# Mutations in a minibinder against an Acidobacteriaceae DUF4265 protein

The target is a DUF4265 domain-containing protein from Acidobacteriaceae.

Target sequence: MSESEEEFVKVVIDLPDAEDGVGGEGVWSVKVGEDRYEIRNSPWHTLEINFMDVVRAIASAENKNPVVQEVVRRGGHRAIQIVFCDEGMEKKDVVFARVEELGASCENADGKLYAIDLPPLVDFDSVADYLEECQGMGWLEQRYAAQPQAMGTEDLVN

Starting binder sequence: MKIKLTEEQFKEFERELLRAAKKEFGDRYLILYNPANMDKLTEEQRKEVKEFQKFQEKFLKENYGQ

Computed backbone of the complex, before any changes:
């Protein structure tokens, strides 16, 4: 599976609360059906869409990226977004080793911002509790507190 | 833009692109990598995004042959 090539394309997720006024987040995806895209990034800003979710997305023109309209199927992943403080930069290896030991993984956005992906069978509370301990030590701040997600529109019906 | 890579290559591509982009664009690279819909951007922002897209295309061609 990971040895075969896939065609990655970007879709846009609207972010009405974006602080810098940009209003959206582009993420990479793989087309899995008519107007259906499986999300292949752990988003850095979006709270409602996770890695491996399938979304319905529509482009207003053929030369524009599709814009997400809804989540149609959940992949079962969750996420925690963190930002390291200056005091925590030296602790990144320790934090990531522990996060990986707990079954999660991280994608680096720069030197300080990370999206932590939690696969379906990972104990969310174990990862969140550890990161809260790190926050209490002044190493990082959690930029998002994950919330229970609504089911995708096709998870019960089609 | 469409990129044809294995999943392992895609993860490496994204990691290396972001590292190179931070060097080229400074702290603005995150916004440029994940822009909003182009219709919602100012003309100045669209220009920056297009410059980043050219950088990304060059990076992909030079390092992955695409």
């Amino acid at each position: 599976m990971s040895e075969s090539e896939e065609e990655f394309v970007k879709v846009v997720i609207d972010l009405p609360d974006a602080e810098d006024g940009v209003g959206g987040e582009g993420v990479w995806s793989v087309k899995v059906g008519e107007d259906r895209y499986e999300i292949r990034n752990s988003p850095w800003h979006t709270l409602e869409i996770n890695f491996m979710d399938v979304v319905r997305a529509i482009a207003s023109a053929e030369n524009k990226n599709p814009v997400v309209q809804e989540v149609v199927r959940r992949g079962g992943h969750r996420a925690i977004q963190i930002v390291f403080c200056d005091e925590g930069m030296e602790k990144k290896d320790v934090v990531f080793a522990r996060v990986e030991e707990l079954g999660a993984s991280c994608e680096n956005a720069d030197g300080k911002l990370y999206a932590i992906d939690l696969p379906p069978l990972v104990d969310f509370d174990s990862v969140a509790d550890y990161l809260e301990e790190c926050q209490g030590m002044g190493w990082l701040e959690q930029r998002y507190a994950a919330q229970p997600q609504a089911m995708g529109t096709e998870d019960l019906v089609n | 833009m469409k990129i044809k890579l294995t999943e392992e290559q895609f993860k490496e591509f994204e990691r290396e692109l972001l590292r190179a982009a931070k060097k080229e664009f400074g702290d603005r690279y995150l916004i440029l990598y994940n822009p909003a819909n182009m219709d919602k951007l100012t003309e100045e922002q669209r220009k920056e995004v297009k410059e980043f897209q050219k950088f990304q295309e060059k990076f992909l061609k030079e390092n992955y042959g695409q």

All structures and outcomes here are computed predictions, and none rests on a binding measurement.

## p.Met1Phe + p.Pro35Ile

The first candidate, p.Met1Phe + p.Pro35Ile, scores level with the starting design, which remains the baseline. Like the methionine, binder Phe1 only grazes the target around Trp28. In a binder loop, Ile35 rests against target Val22, whereas proline skimmed Gly24 to Gly26, and neighbouring Asn34 gains a backbone hydrogen bond with target Gly26. These additions bring no net benefit.

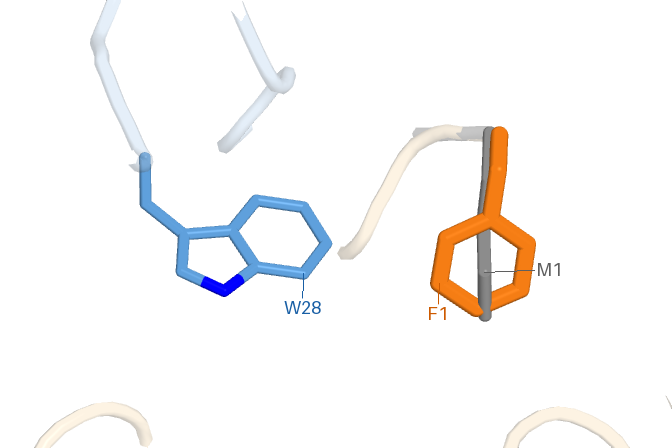
Binder p.Met1Phe beside target Trp28, with the old side chain in gray, the new one in orange and target residues in blue. Each close-up shows one of several predicted models, with close polar atoms joined by dashes; only those that persist from model to model count as bonds in the text.

## p.Pro35His

With p.Pro35His alone, the design is expected to be a stronger binder and becomes the baseline. His35 touches the target only lightly, but its neighbours shift: Asn34 bonds to the backbone of target Gly26, Ala36 exchanges target Gly23 for Val12, and Lys40 reaches Gly23. Removing the rigid proline may let this loop settle better, although the previous candidate made the same Gly26 bond without improving.

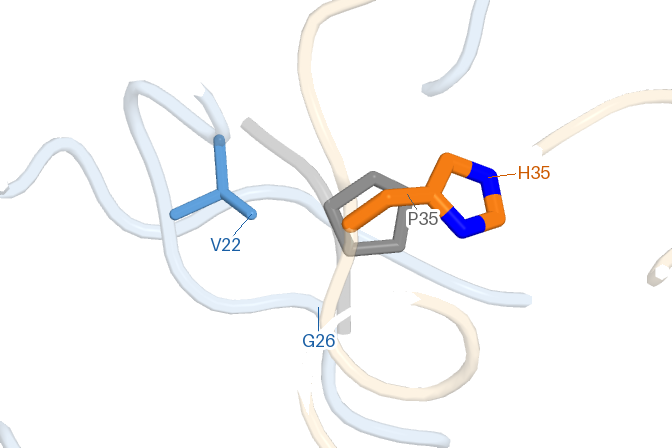
Binder p.Pro35His near target Val22 and Gly26.

## p.Leu5Ile + p.Leu41Phe

The pair p.Leu5Ile + p.Leu41Phe scores about the same as the baseline and is not kept. Binder Ile5 preserves the backbone hydrogen bond with target Glu6 and adds packing against Phe8. Binder residue 41 moves from target Gly21 to Val22 on becoming aromatic. Both loop positions appear to accept another hydrophobic shape.

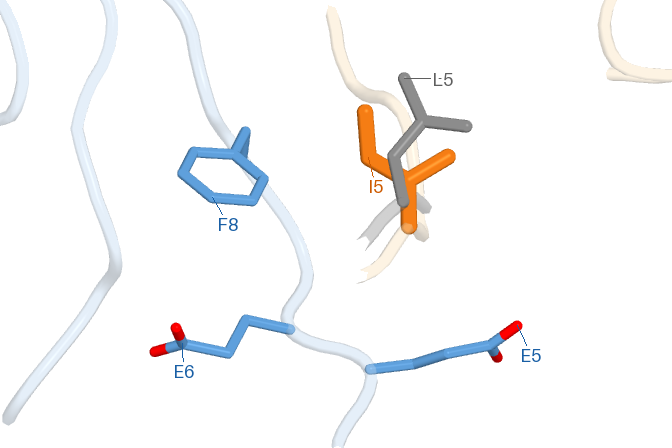
Binder p.Leu5Ile with target Glu5, Glu6 and Phe8.

## p.His35Asn + p.Asp39Leu

Combining p.His35Asn + p.Asp39Leu gives a candidate that scores below the baseline and is dropped. Binder Asp39 forms a salt bridge with target Lys64, which uncharged leucine replaces with a glancing contact on Val67. Asn35 stays peripheral, while binder Ala36 and Lys40 lose their packing on target Val12 and Gly23. The missing charge pair is a plausible cause, but the mutations are not tested separately.

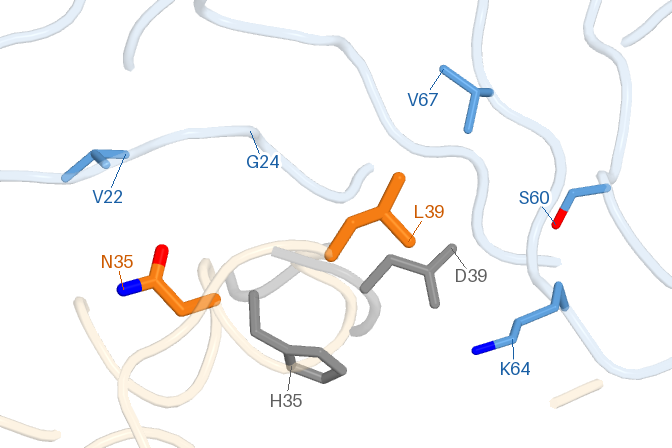
Binder p.His35Asn + p.Asp39Leu with target Val22, Gly24, Ser60, Lys64 and Val67.

## p.Glu8Lys + p.Ala36Gly

The candidate carrying p.Glu8Lys + p.Ala36Gly scores above the baseline, and both mutations are carried forward. Binder residue 8, in the first helix, has no stable target contact in either form. Gly36 only brushes target Val12, Gly24 and Glu25, where alanine was packed. Nearby, binder Asp39 now lies against target Lys64, and Lys40 forms a salt bridge with target Asp14. Glycine may give the loop freedom to place these charges, though Lys8 could also suit the acidic target from a distance.

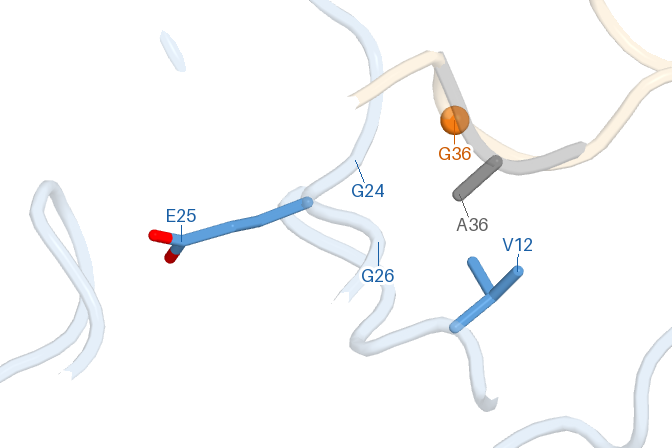
Binder p.Ala36Gly with target Val12, Gly24, Glu25 and Gly26.

## p.Lys11Glu

The charge reversal p.Lys11Glu is expected to make a weaker binder and is rejected. Neither side chain at this first-helix position holds a steady contact with the target, and the only loss is the packing of binder Asp39 on target Lys64. The contacts explain little here, although longer-range repulsion from the acidic target is possible.

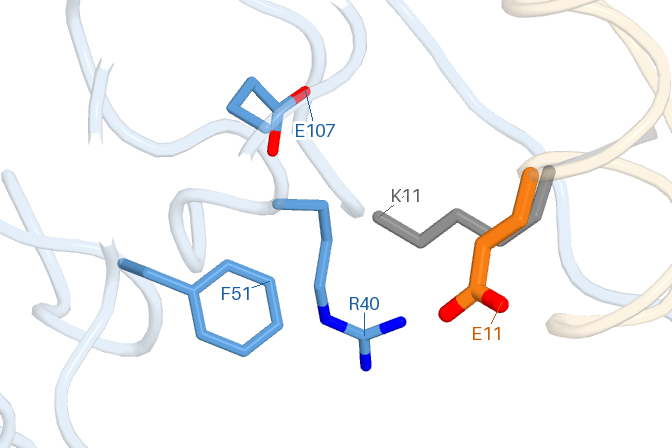
Binder p.Lys11Glu with target Arg40, Phe51 and Glu107.

## p.Leu17Phe + p.Met38Glu

A stronger binder is expected from p.Leu17Phe + p.Met38Glu, which becomes the baseline. Binder residue 17 stays off the interface. In the loop, Met38 had no lasting contact, whereas Glu38 packs against target Lys64 and hydrogen-bonds to both the side chain and backbone of Asn65. Binder Met1 also gains backbone hydrogen bonds with target Lys10 and Asn65. A long acidic side chain suits this lysine-bearing target loop, making Glu38 the likelier contributor, though Phe17 cannot be excluded.

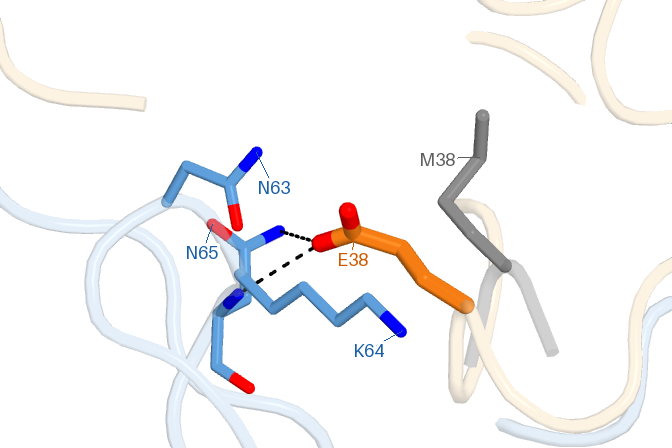
Binder p.Met38Glu with target Asn63, Lys64 and Asn65.

## p.Ile31Leu + p.Glu38Ile

No clear change follows p.Ile31Leu + p.Glu38Ile, so the baseline stands. In the binder's second helix, Leu31 sits against target Val22 just as isoleucine does. Ile38 gives up the hydrogen bonds to target Asn65 but still packs on Lys64. This suggests that covering the lysine's hydrocarbon stem matters more at position 38 than the polar bonds do.

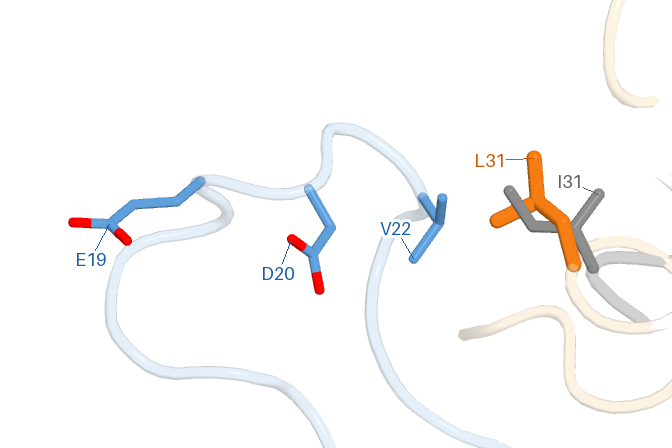
Binder p.Ile31Leu with target Glu19, Asp20 and Val22.

## p.Lys2Arg + p.Glu38Ser

The design with p.Lys2Arg + p.Glu38Ser scores below the baseline and is discarded. Binder Arg2 retains packing on target Glu7 and Val9 and adds a salt bridge with Glu7. The short Ser38 leaves target Lys64 and Asn65 and bonds to the backbone of Val22. Binder Met1 also loses its backbone bonds, and Tyr33 its packing on target Trp28. The added salt bridge apparently does not offset these losses.

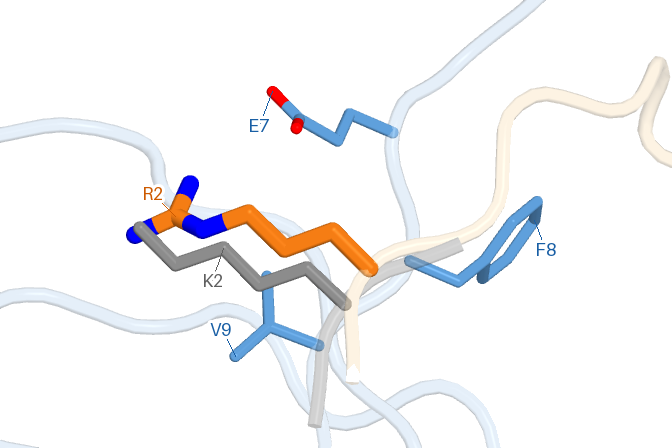
Binder p.Lys2Arg with target Glu7, Phe8 and Val9.

## p.Ile3Val + p.Arg28His

The mutations p.Ile3Val + p.Arg28His score on a par with the baseline and are not retained. Binder Val3 keeps the backbone hydrogen bond with target Phe8 and the packing on Phe8 and Trp28, so a smaller hydrophobic side chain seems sufficient. Binder residue 28, in the second helix, makes no steady contact as arginine or histidine.

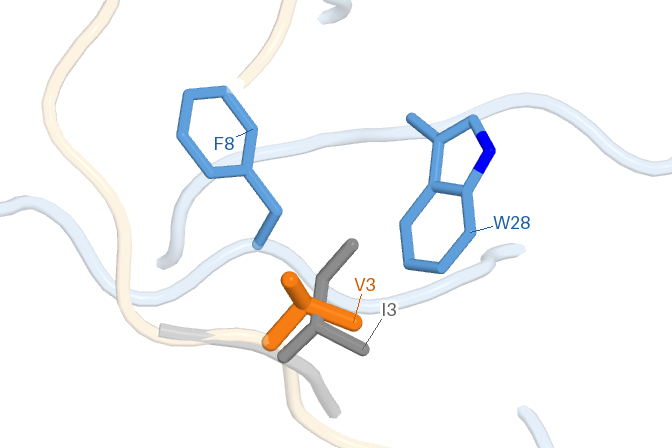
Binder p.Ile3Val against target Phe8 and Trp28.

## p.Glu38Ser

On its own, p.Glu38Ser is expected to yield a weaker binder, and Glu38 stays. Serine again abandons target Lys64 and Asn65, bonding to the Val22 backbone and resting on Gly23. Binder Asp39 loses a hydrogen bond to target Ser60, and packing by binder Tyr33 and Asn34 loosens. Serine is thus enough to account for the earlier decline with Arg2. Since isoleucine is tolerated here, insufficient bulk is a likelier reason than lost charge.

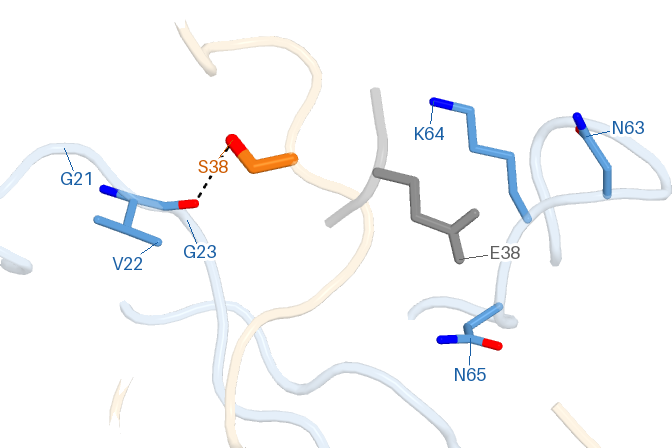
Binder p.Glu38Ser with target Gly21 to Gly23 and Asn63 to Asn65.

## p.Phe10Leu

The score is essentially unchanged by p.Phe10Leu, and the baseline keeps phenylalanine. From the binder's first helix, leucine packs against the same target rings, Phe8 and Trp28. Binder Tyr33 loses its packing on Trp28, while Glu14 comes to lie against that ring. Position 10 appears able to do without an aromatic group if a sizeable hydrophobic one replaces it.

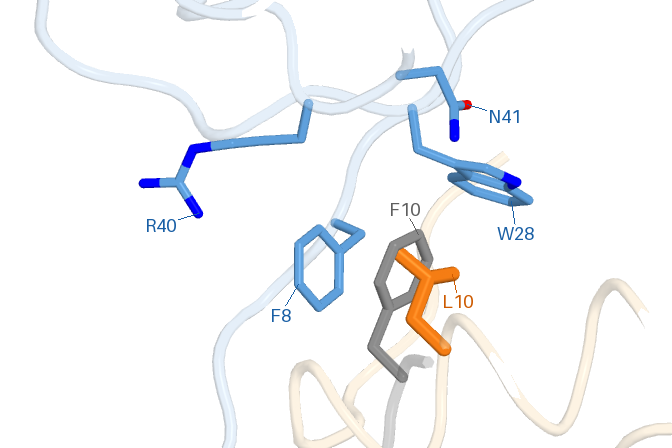
Binder p.Phe10Leu with target Phe8, Trp28, Arg40 and Asn41.

## p.Asn37Asp

Introducing p.Asn37Asp leaves the candidate level with the baseline, and it is set aside. Binder Asp37 still packs on target Val67 but puts a negative charge near Asp14. Binder Glu38 loses its packing on target Lys64, while Gln45 gains a hydrogen bond to the backbone of target Gly21. These changes may cancel, and they show that the Lys64 packing is not decisive in every setting.

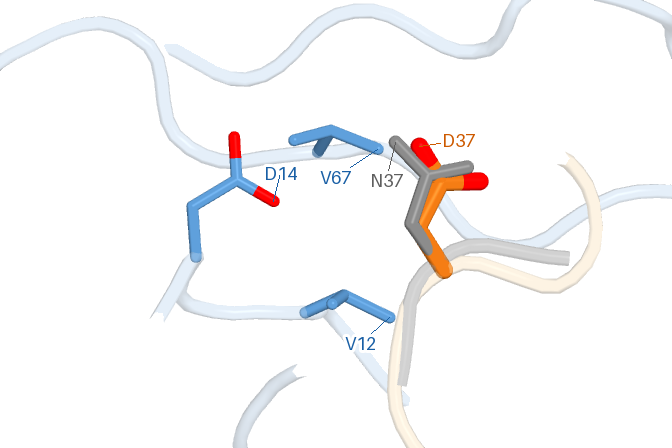
Binder p.Asn37Asp with target Val12, Asp14 and Val67.

## p.Leu30Arg + p.Gly36Leu

Together, p.Leu30Arg + p.Gly36Leu score below the baseline, and neither is kept. Binder residue 30 shifts from target Ala109 and Asp110 to Trp44 and Leu113. Leu36 packs on target Gly24 but lacks the backbone hydrogen bond that glycine makes with Val22. Binder Met1 loses its backbone bonds, and Tyr33 its packing on target Trp28. A bulky residue 36 may hold the loop away from the target backbone, although Arg30 could equally be responsible.

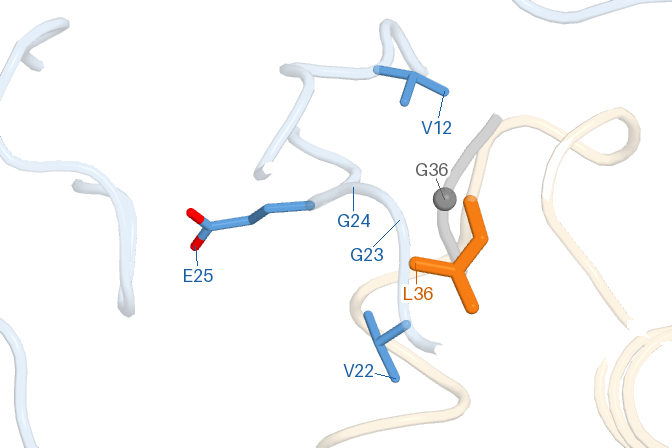
Binder p.Gly36Leu with target Val12 and Val22 to Glu25.

## p.Met1Leu

The terminal mutation p.Met1Leu scores much like the baseline and is not adopted. Binder Leu1 merely skims the target, without methionine's backbone hydrogen bonds to Lys10 and Asn65. Further along, binder Asn37 gains a hydrogen bond to target Asp14. As with phenylalanine earlier, the identity of the first residue seems to matter little.

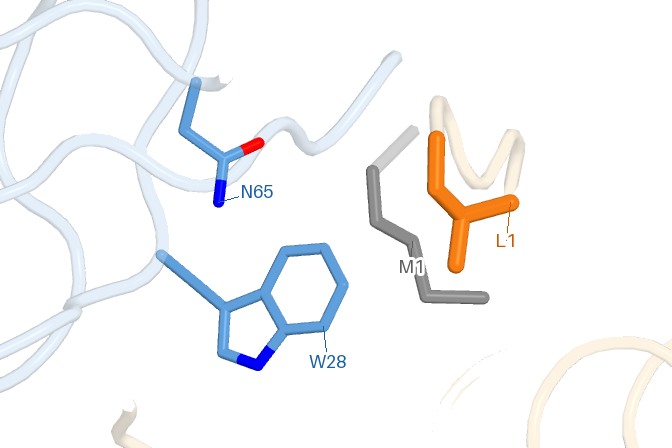
Binder p.Met1Leu near target Trp28 and Asn65.

## p.Phe10Val + p.Arg28Asn

A weaker binder is expected with p.Phe10Val + p.Arg28Asn, so the baseline holds. Binder Val10 still touches target Phe8 and Trp28, and binder Asn28 makes no steady contact. However, binder Tyr33 loses its hydrogen bonds to target Lys10 and Trp28 along with its packing on Trp28. Valine, smaller than leucine and less suited to a helix, may disturb this cluster, but an effect of Asn28 on the binder's fold remains possible.

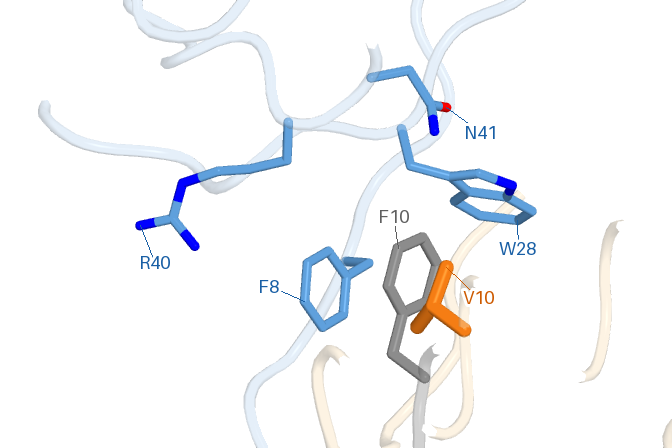
Binder p.Phe10Val with target Phe8, Trp28, Arg40 and Asn41.

## p.Ile3Pro

The candidate with p.Ile3Pro scores above the baseline and replaces it. Binder Pro3 maintains the packing on target Phe8 and Trp28 and the backbone hydrogen bond with Phe8, which proline can accept through its carbonyl. Binder Leu5 now packs on Phe8, Phe13 reaches Trp28, and Gln45 bonds to the target Gly21 backbone. Met1 loses its backbone bonds, but binder Glu7 no longer lies close to the like charge of target Glu6. Because valine makes the same direct contacts without a gain, proline's rigidity is a plausible source of the improvement.

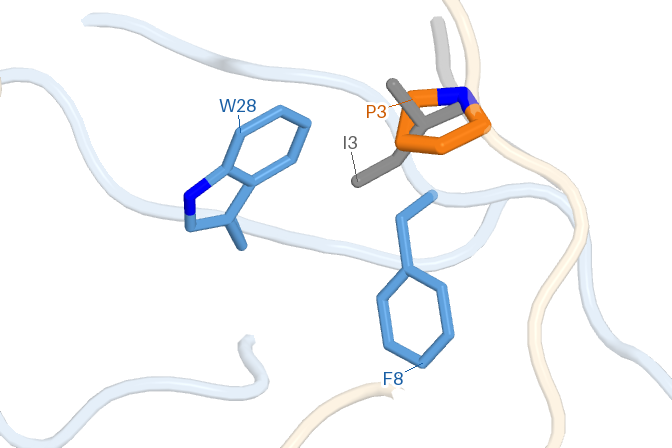
Binder p.Ile3Pro against target Phe8 and Trp28.

## Final design

The best design carries p.Ile3Pro + p.Glu8Lys + p.Leu17Phe + p.Pro35His + p.Ala36Gly + p.Met38Glu. It scores far above the starting design, and its interface is predicted with confidence.

Final binder sequence: MKPKLTEKQFKEFEREFLRAAKKEFGDRYLILYNHGNEDKLTEEQRKEVKEFQKFQEKFLKENYGQ

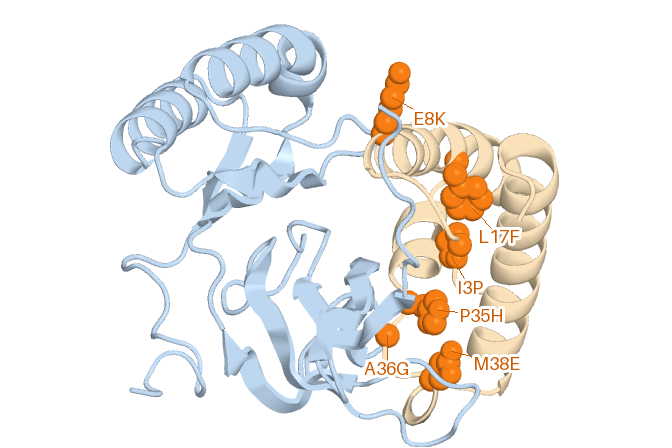
The final complex, with the target in pale blue, the binder in pale orange and side chains that differ from the start as orange spheres.

## What the predictions favor

The predictions favor hydrophobic cover for target Phe8 and Trp28, supplied by binder Pro3, Leu5, Phe10 and Phe13. Position 3 does best as proline, and position 10 accepts phenylalanine or leucine. Binder Tyr33, never mutated, adds a ring against target Trp28 and hydrogen bonds to Trp28 and Lys10. Binder Ile31 and Leu41 provide hydrophobic contact with target Val22, and backbone bonds from binder residues 3, 5 and 34 secure target Phe8, Glu6 and Gly26.

In the binder loop after the second helix, the favored pattern is histidine at 35, glycine at 36, and a side chain at 38 large enough to reach target Lys64, such as glutamate or isoleucine. Complementary charges follow, with binder Asp39 paired to target Lys64 and binder Lys40 to target Asp14.

The clearest choices to avoid in the binder are serine at 38 and glutamate at 11, each unfavorable alone. Valine at 10, leucine at 36 and removal of the charge at 39 also warrant caution, although each is tested only alongside another mutation.